# Mutating a minibinder against a PAS fold-3 domain-containing protein

The target is a PAS fold-3 domain-containing protein from Hyphomicrobiales incertae sedis.

Target sequence: MLKDRTSLAIMPMPLPTPAIGTWECELPFEHLTWSDEVYDLFELPRGMRITRSEALGFYTDESRAALETIRAGAIEKQESFTLDLEIHTALGKTRWVRITANIEYRDGVPHRLYGTKQDITAEKTEA

Starting binder: QELSEEERREREEEERRRREREREFYERLLEKIEEAYKNTDPDSPNGKRILEMIEQFREHLARM

Predicted complex (target, then binder):
């Protein structure tokens, strides 16, 4: 019960919040599903078919390595995770993305990862 | 402390290869976006958006 956060959400004219996109990755073949907000974040056509391998291409080398390492460990340890990662969008813009991930298991086998992606570039560029 | 000339050359070569891989990634992505456009009603809002993205994408690639 998060009363204080909920009350802020009902104000008649709240300050805009960054759109939060949702994503899923079905295992073992890593079939991705993205909400429209995630497509907009990466500046890709909404509904475009995209593989996980292609999606990883938007991350910087350092961010991609961190994501793959933490993801593998989280699956092994059955833990959720949150990471702040840097991407270069399809149109060449630098953005920072906060990724949350949860792992769904079926009969002890990881079946699906899912979570959110949110543009946090404003937070990273405030100096 | 200071990098040797050989080390500087290696860093420059690595950066060149990184840019080439990035360019190749965007080239393949453009091909995929163009294919998606062929299957879209060009007069729809989505079709117009995709066409604008293709034009911007081509300009970006030209600068890479």
């Amino acid at each position: 019960m998060l009363k204080d956060r909920t009350s802020l959400a009902i104000m008649p004219m709240p300050l805009p919040t960054p759109a939060i996109g949702t994503w899923e990755c079905e295992l073992p073949f890593e079939h991705l599903t993205w909400s429209d907000e995630v497509y907009d974040l990466f500046e890709l056509p909404r509904g475009m078919r995209i593989t996980r391998s292609e999606a990883l291409g938007f991350y910087t080398d350092e961010s991609r390595a961190a994501l793959e390492t933490i993801r593998a460990g989280a699956i092994e340890k059955q833990e959720s995770f949150t990471l702040d990662l840097e991407i270069h969008t399809a149109l060449g813009k630098t953005r920072w993305v906060r990724i949350t991930a949860n792992i769904e298991y079926r009969d002890g086998v990881p079946h699906r990862l899912y979570g959110t992606k949110q543009d946090i570039t404003a937070e990273k560029t405030e100096a | 402390q200071e990098l040797s000339e050989e080390e500087r050359r290696e860093r420059e070569e690595e950066e060149r290869r990184r840019r080439e891989r990035e360019r190749e990634f965007y080239e393949r992505l453009l091909e995929k976006i163009e294919e998606a456009y062929k299957n879209t009603d060009p007069d729809s809002p989505n079709g117009k958006r995709i066409l604008e993205m293709i034009e911007q994408f081509r300009e970006h690639l030209a600068r890479m």

All structures and binding outcomes here are computed predictions, and none has been measured.

## F25T

Problem: Does F25T make the starting design a better binder?

Solution: No, it is predicted to be a worse one. On the binder's first helix, F25 rests against target E54, G57 and F58. With threonine there, the binder cannot be placed reliably, perhaps because a small, polar side chain leaves that patch uncovered. The starting design remains the incumbent, the best so far and the basis for the next mutant.

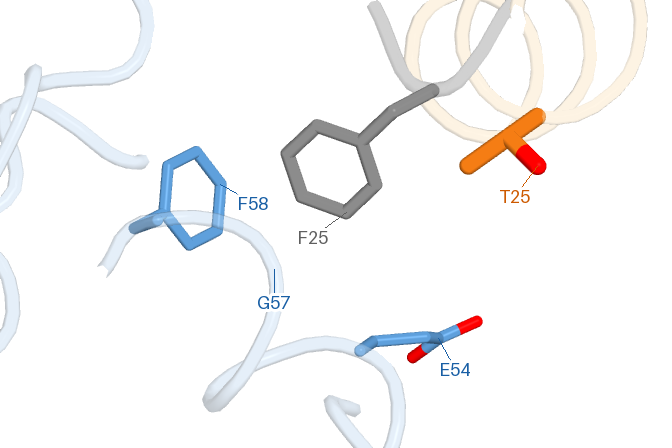
F25T is shown beside target E54, G57 and F58, with the old side chain gray, the new one orange and the target residues blue. Dashes in these pictures mark polar contacts in a single prediction; the discussion ignores those that don't recur across predictions.

## K32R + N46E

Problem: Is the interaction with the target likely to be reinforced by K32R + N46E?

Solution: No, it is predicted to stay much as it is. On the binder's first helix, arginine preserves K32's salt bridge to target E54, hydrogen bond to the target R49 backbone and contact with target M48, though it sits near R49's like charge. On the second helix, N46 has no steady contact, and glutamate only grazes target R46. Neither mutation is kept.

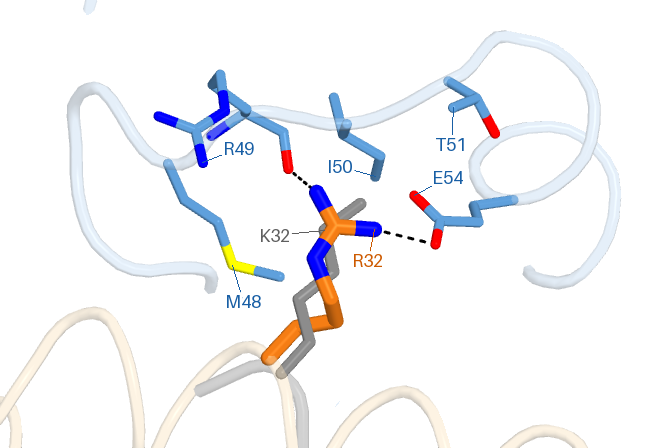
K32R is shown with target M48, R49, I50, T51 and E54.

## F25L

Problem: Does F25L compromise recognition of the target?

Solution: Yes, predicted recognition suffers, and no dependable bound arrangement emerges. Leucine is hydrophobic but lacks the broad, flat ring that binder F25 lays against target E54, G57 and F58. Shape therefore seems to matter as well as greasiness, and F25 stays.

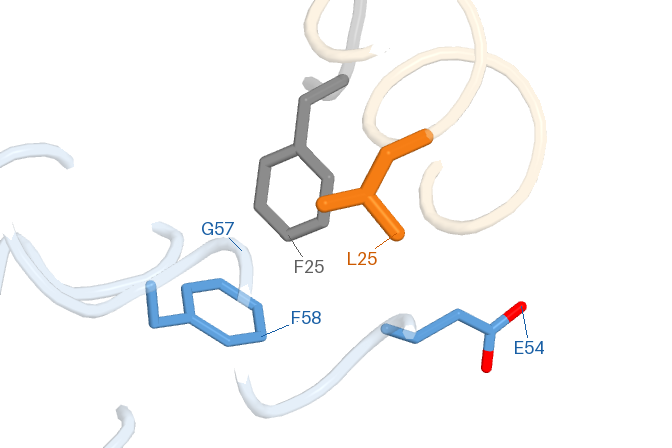
F25L is shown with target E54, G57 and F58.

## K32R + I33T

Problem: Is this binder improved by K32R + I33T?

Solution: It appears not; predicted binding worsens, and the binder's placement becomes uncertain. In the incumbent's first helix, K32 pairs with target E54 while I33 nestles against target P45 and M48. Arginine is tolerated alongside N46E, so suspicion falls on polar threonine facing a nonpolar patch, though this mutant does not isolate it. Both mutations are dropped.

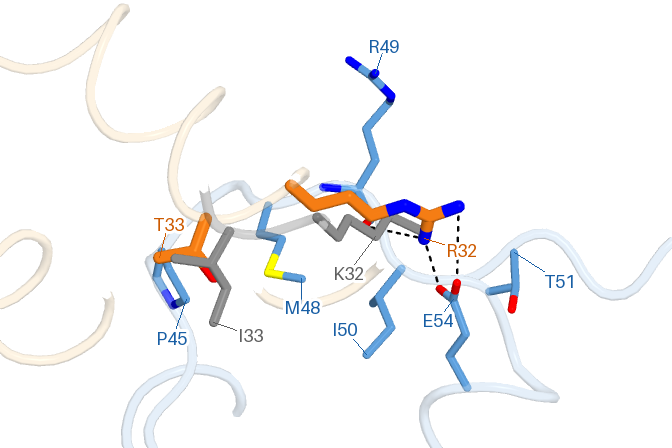
K32R + I33T is shown with target P45, M48, R49 and E54.

## F25Y + Y26F

Problem: If we introduce F25Y + Y26F, should we expect the binder to improve?

Solution: No, expect a decline. The pair moves a hydroxyl between neighboring binder rings, and no convincing complex results. Binder Y26, which touches target A90, loses the group that can hydrogen-bond to the target T89 backbone, while binder F25 gains a polar tip near target G57 and F58. Either change could be responsible, and the incumbent stands.

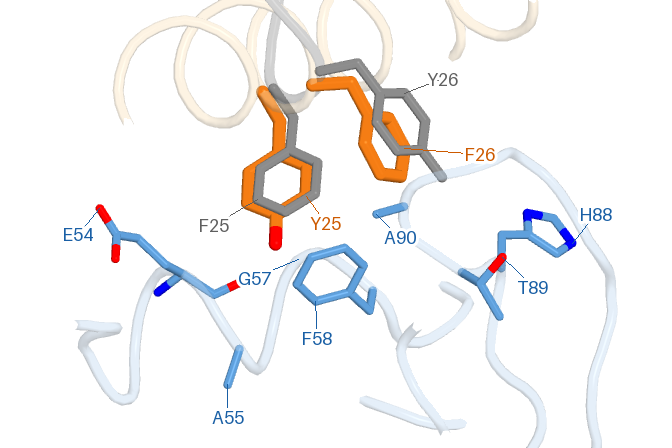
F25Y + Y26F is laid onto the earlier design's pose, near target E54, G57, F58, T89 and A90.

## F25I

Problem: Does F25I make this a better binder?

Solution: No, it is modelled as a worse one, with no trustworthy position on the target. Isoleucine branches close to the backbone and probably cannot span target E54, G57 and F58 as the binder's phenylalanine does. The mutation is discarded.

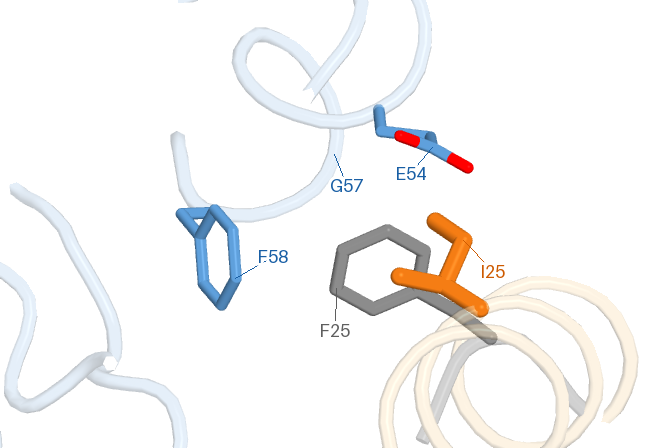
F25I is shown against target E54, G57 and F58.

## R18Q + K32Y

Problem: Is the interaction likely to be reinforced by R18Q + K32Y?

Solution: No, it is predicted to be undermined, and the bound geometry is unclear. Both mutations remove a positive charge from the binder's first helix. R18 only brushes target D61, whereas K32 makes a salt bridge with target E54 that tyrosine cannot reproduce. That loss is a plausible cause, but the two effects cannot be separated. Neither mutation is kept.

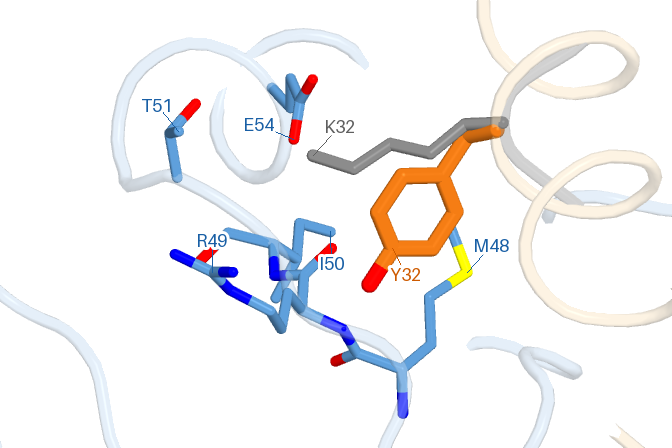
K32Y is laid onto the earlier design's pose, beside target M48, R49 and E54.

## A36W

Problem: Does A36W compromise recognition of the target?

Solution: No, predicted recognition improves greatly. On the binder's first helix, A36 makes no lasting contact, but tryptophan reaches target P45, G47 and M48. Its large ring probably buries loop surface that alanine leaves open: proline and methionine offer nonpolar faces, and glycine allows a close approach. This mutant becomes the incumbent.

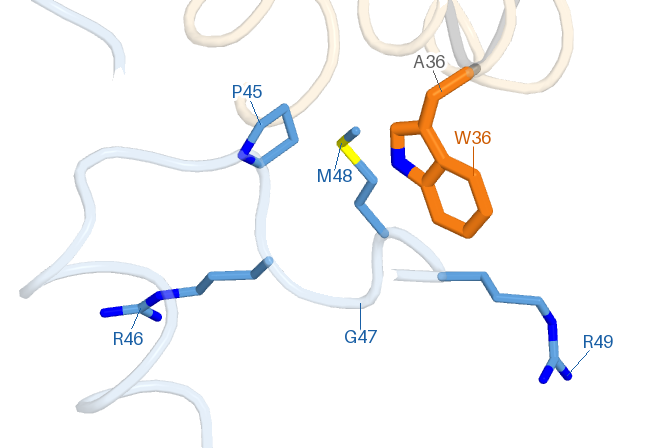
A36W is shown with target P45, R46, G47, M48 and R49.

## I50W

Problem: Is the new incumbent improved by I50W?

Solution: It appears not; predicted binding worsens sharply. Binder I50, on the second helix, leans on target P45. Tryptophan keeps that contact and adds target L44, but binder M53 shifts from target L44 to L91. The extra bulk may disturb an existing fit, so I50 stays.

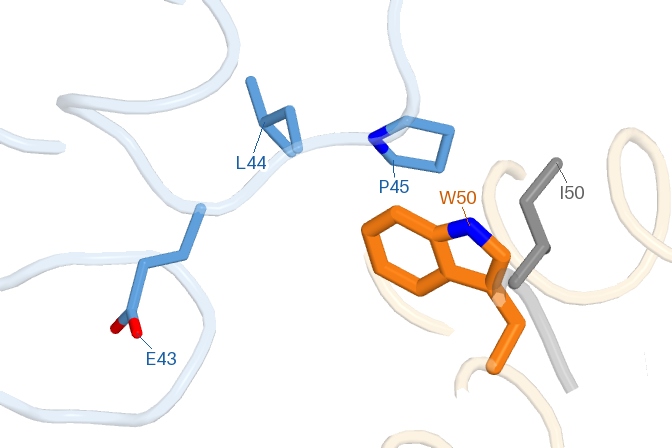
I50W is shown with target E43, L44 and P45.

## L29M + I50P

Problem: If we introduce L29M + I50P, should we expect an improvement?

Solution: No, expect a decline. On the binder's first helix, L29 touches target L44, F58 and A90, whereas methionine touches E54 and F58. Proline at binder position 50 loses hold of target P45 and, lacking a backbone NH, may strain the second helix. New contacts from binder Y26 to the target H88 backbone and from binder Y37 to target P45 apparently do not compensate. The pair alone cannot assign blame, and it is set aside.

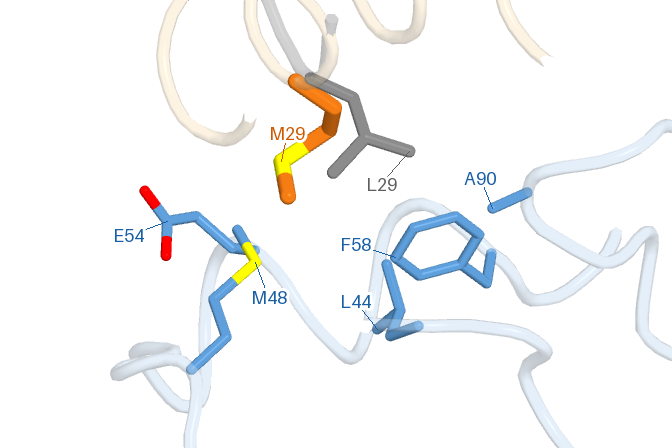
L29M is shown with target L44, M48, E54, F58 and A90.

## K32Y + F57Q

Problem: Does K32Y + F57Q make this a better binder?

Solution: No, it is predicted to be a far worse one, with no reliable placement. The binder loses the charge that pairs K32 with target E54, along with the second-helix F57 ring that lies against target A90 and L91. Disturbing two separate footholds may explain the large drop, though the share of each is unknown. The incumbent stands.

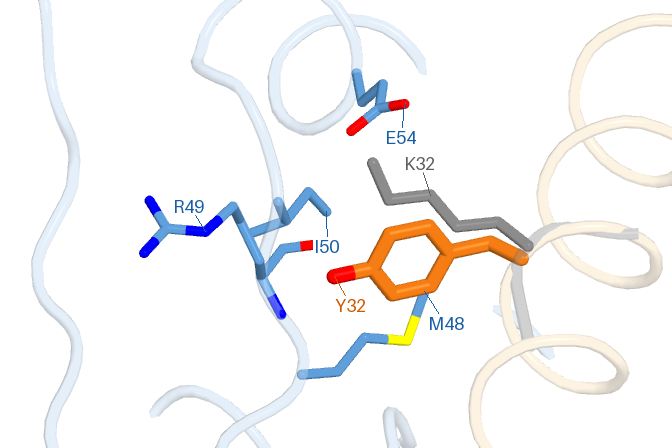
K32Y is laid onto the earlier design's pose, near target M48, R49, I50 and E54.

## L29Y

Problem: Is the interaction likely to be reinforced by L29Y?

Solution: No, it is predicted to be severely undermined. Binder L29 sits among the nonpolar target residues L44, F58 and A90, and with tyrosine no credible complex emerges. A rigid ring with a polar tip probably fits poorly in this space. The mutation is dropped.

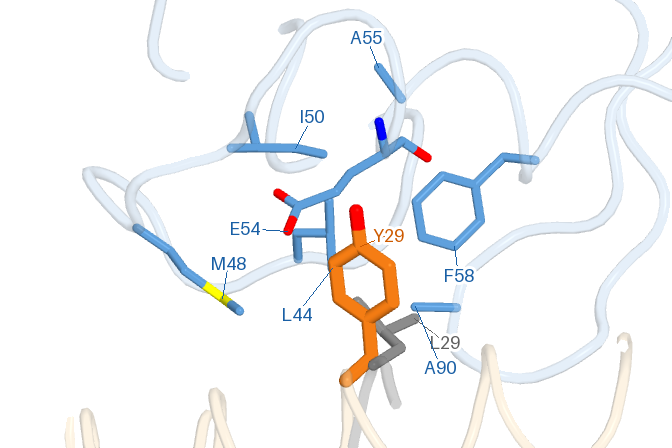
L29Y is shown among target L44, M48, E54, F58 and A90.

## L29M

Problem: Does L29M on its own compromise recognition of the target?

Solution: No, predicted recognition improves. Methionine keeps leucine's contact with target F58 and trades target L44 and A90 for E54, while binder Y26 gains a hydrogen bond to the target H88 backbone. A flexible, unbranched chain may let the helix settle more comfortably. This also points to I50P as the liability in L29M + I50P. L29M joins A36W in the incumbent.

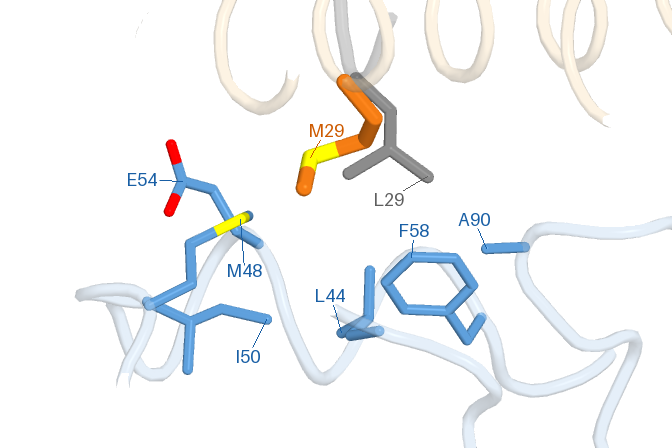
L29M is shown among target L44, M48, I50, E54, F58 and A90.

## F25V

Problem: Is this binder improved by F25V?

Solution: It appears not; computed binding is far worse. Of the three target residues that binder F25 covers, valine retains G57 and loses E54 and F58. Binder R18, Y26 and M29 pick up contacts with target D61, F58 and L44, respectively, but these seem a poor substitute for the ring. F25 is retained.

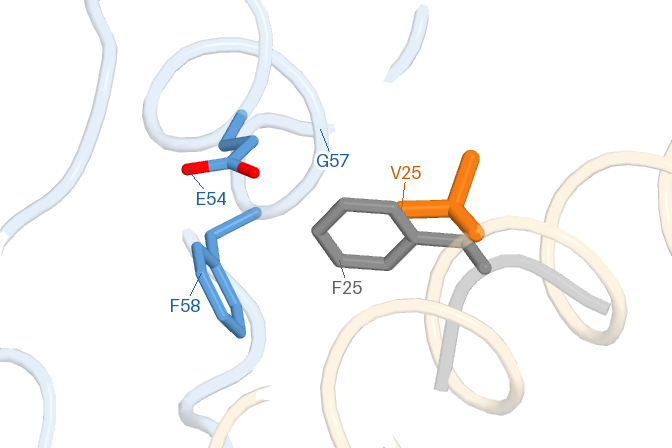
F25V is shown beside target E54, G57 and F58.

## Y26K + K32R

Problem: If we introduce Y26K + K32R, should we expect the binder to improve?

Solution: Yes, improvement is expected. Binder K26 keeps tyrosine's hydrogen bond to the target T89 backbone and its contact with target A90, but loses the bond to target H88. Binder R32 preserves lysine's interactions with target M48, R49 and E54, and binder R18 gains a salt bridge with target E62. The added positive charge may suit the target's acidic helix, but neither mutation can be credited alone. Both enter the incumbent.

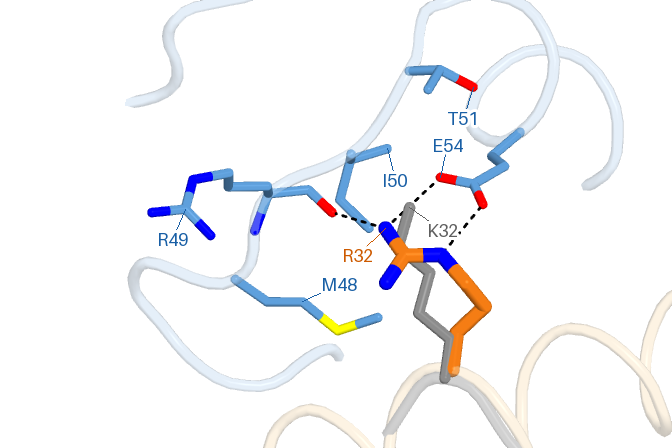
K32R is shown beside target M48, R49, I50, T51 and E54.

## E24R

Problem: Does E24R make this a better binder?

Solution: No, it is predicted to be about the same. Position 24 lies on the binder's first helix, but neither glutamate nor arginine engages the target steadily from there. That probably explains why even a charge reversal matters so little. The incumbent is unchanged.

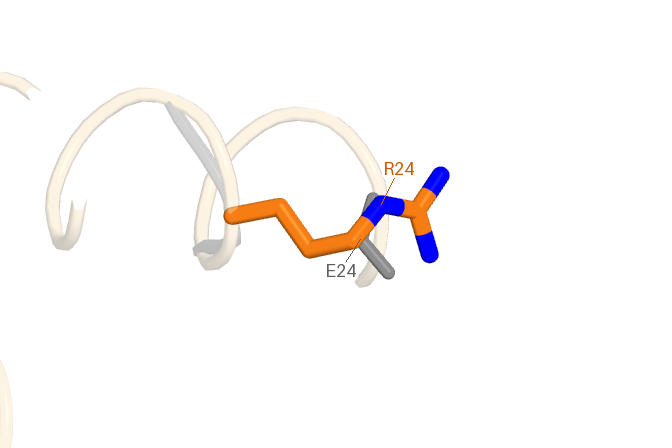
E24R is shown with no target residue near enough to be drawn.

## I50F

Problem: Is the interaction likely to be reinforced by I50F?

Solution: No, it is predicted to be greatly undermined. At binder position 50, both isoleucine and phenylalanine touch target P45, so the contacts do not explain the drop. Together with I50W, the result suggests that this site accommodates aromatic bulk poorly. I50 stays.

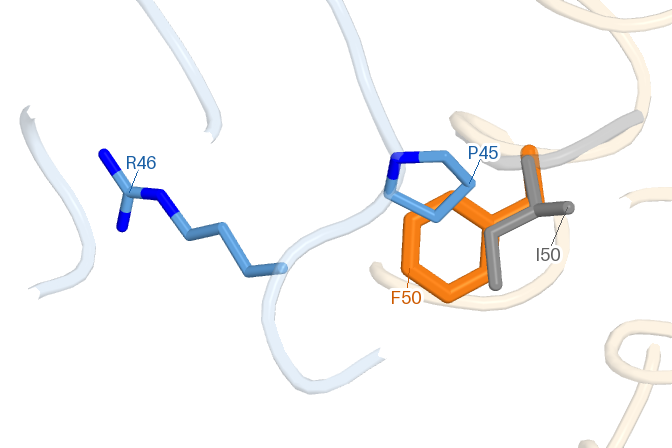
I50F is shown with target P45 and R46.

## F25K + I33R

Problem: Does F25K + I33R compromise recognition of the target?

Solution: Yes, predicted recognition is badly compromised, and the binder has no well-defined position. Charged side chains replace binder F25, which covers target E54, G57 and F58, and binder I33, which meets target P45 and M48. Burying charge against nonpolar surface is costly and could hurt at either site. Neither mutation is kept.

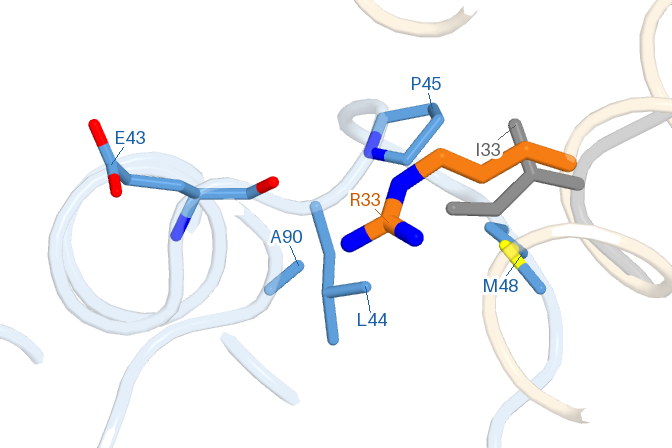
I33R is laid onto the earlier design's pose, near target E43, L44, P45, M48 and A90.

## Q56R

Problem: Is this binder improved by Q56R?

Solution: It appears not; predicted binding hardly changes. On the binder's second helix, glutamine and arginine both rest against target L91. Either can presumably offer leucine its hydrocarbon stem, and the new charge finds no partner on the target. The mutation is not carried forward.

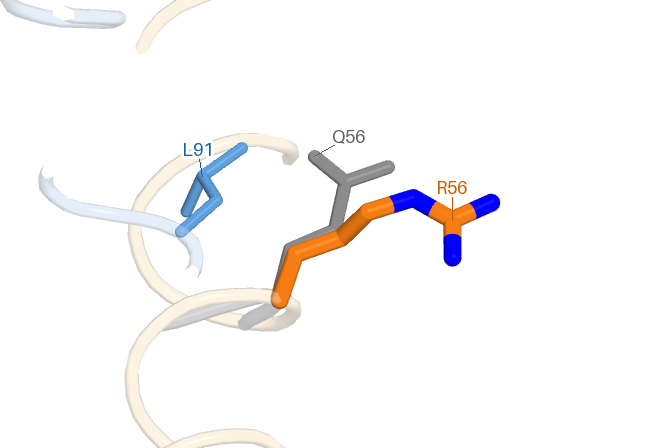
Q56R is shown beside target L91.

## What does this target want from a binder?

The best design overall carries Y26K + L29M + K32R + A36W. It is predicted to bind far better than the starting design, and its interface is modelled with confidence.

Final binder: QELSEEERREREEEERRRREREREFKERMLERIEEWYKNTDPDSPNGKRILEMIEQFREHLARM

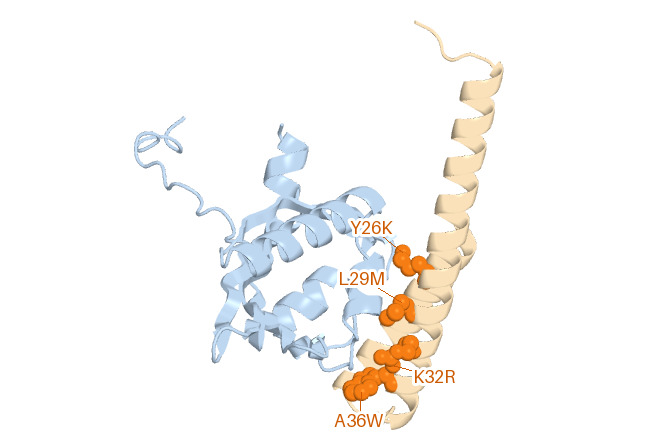
The whole final complex is shown with the target pale blue, the binder pale orange and the side chains that differ from the start as orange spheres.

On the binder's first helix, the predictions favor a hydrophobic ridge with particular shapes. Position 25 calls for phenylalanine against the target helix at E54, G57 and F58, and position 29 does best with flexible methionine. Binder I33 and W36 cover the target loop from P45 to M48. The largest predicted gain comes from W36, which reaches the target from a previously idle position.

Around that ridge, the predictions favor positive side chains. Lysine or arginine at binder position 32 pairs with target E54 and bonds to the target R49 backbone, and binder K26, favored in combination with R32, bonds to the target T89 backbone. In the final model, binder R18 forms salt bridges with target D61 and E62, and binder R21 with D61.

On the second helix, the predictions favor keeping binder I50 against target P45. Binder M53 covers target E43 to P45, while binder F57 and H60 meet the target loop from A90 to G92, although none of these three is mutated alone.

The changes to avoid in the binder are smaller, nonaromatic residues at 25, tyrosine at 29, and large rings or proline at 50. Tyrosine at 32 and polar residues at 33 or 57 also look unfavorable, but only on the evidence of paired mutations. Arginine at 24 or 56, where it finds no acidic partner on the target, brings no predicted benefit.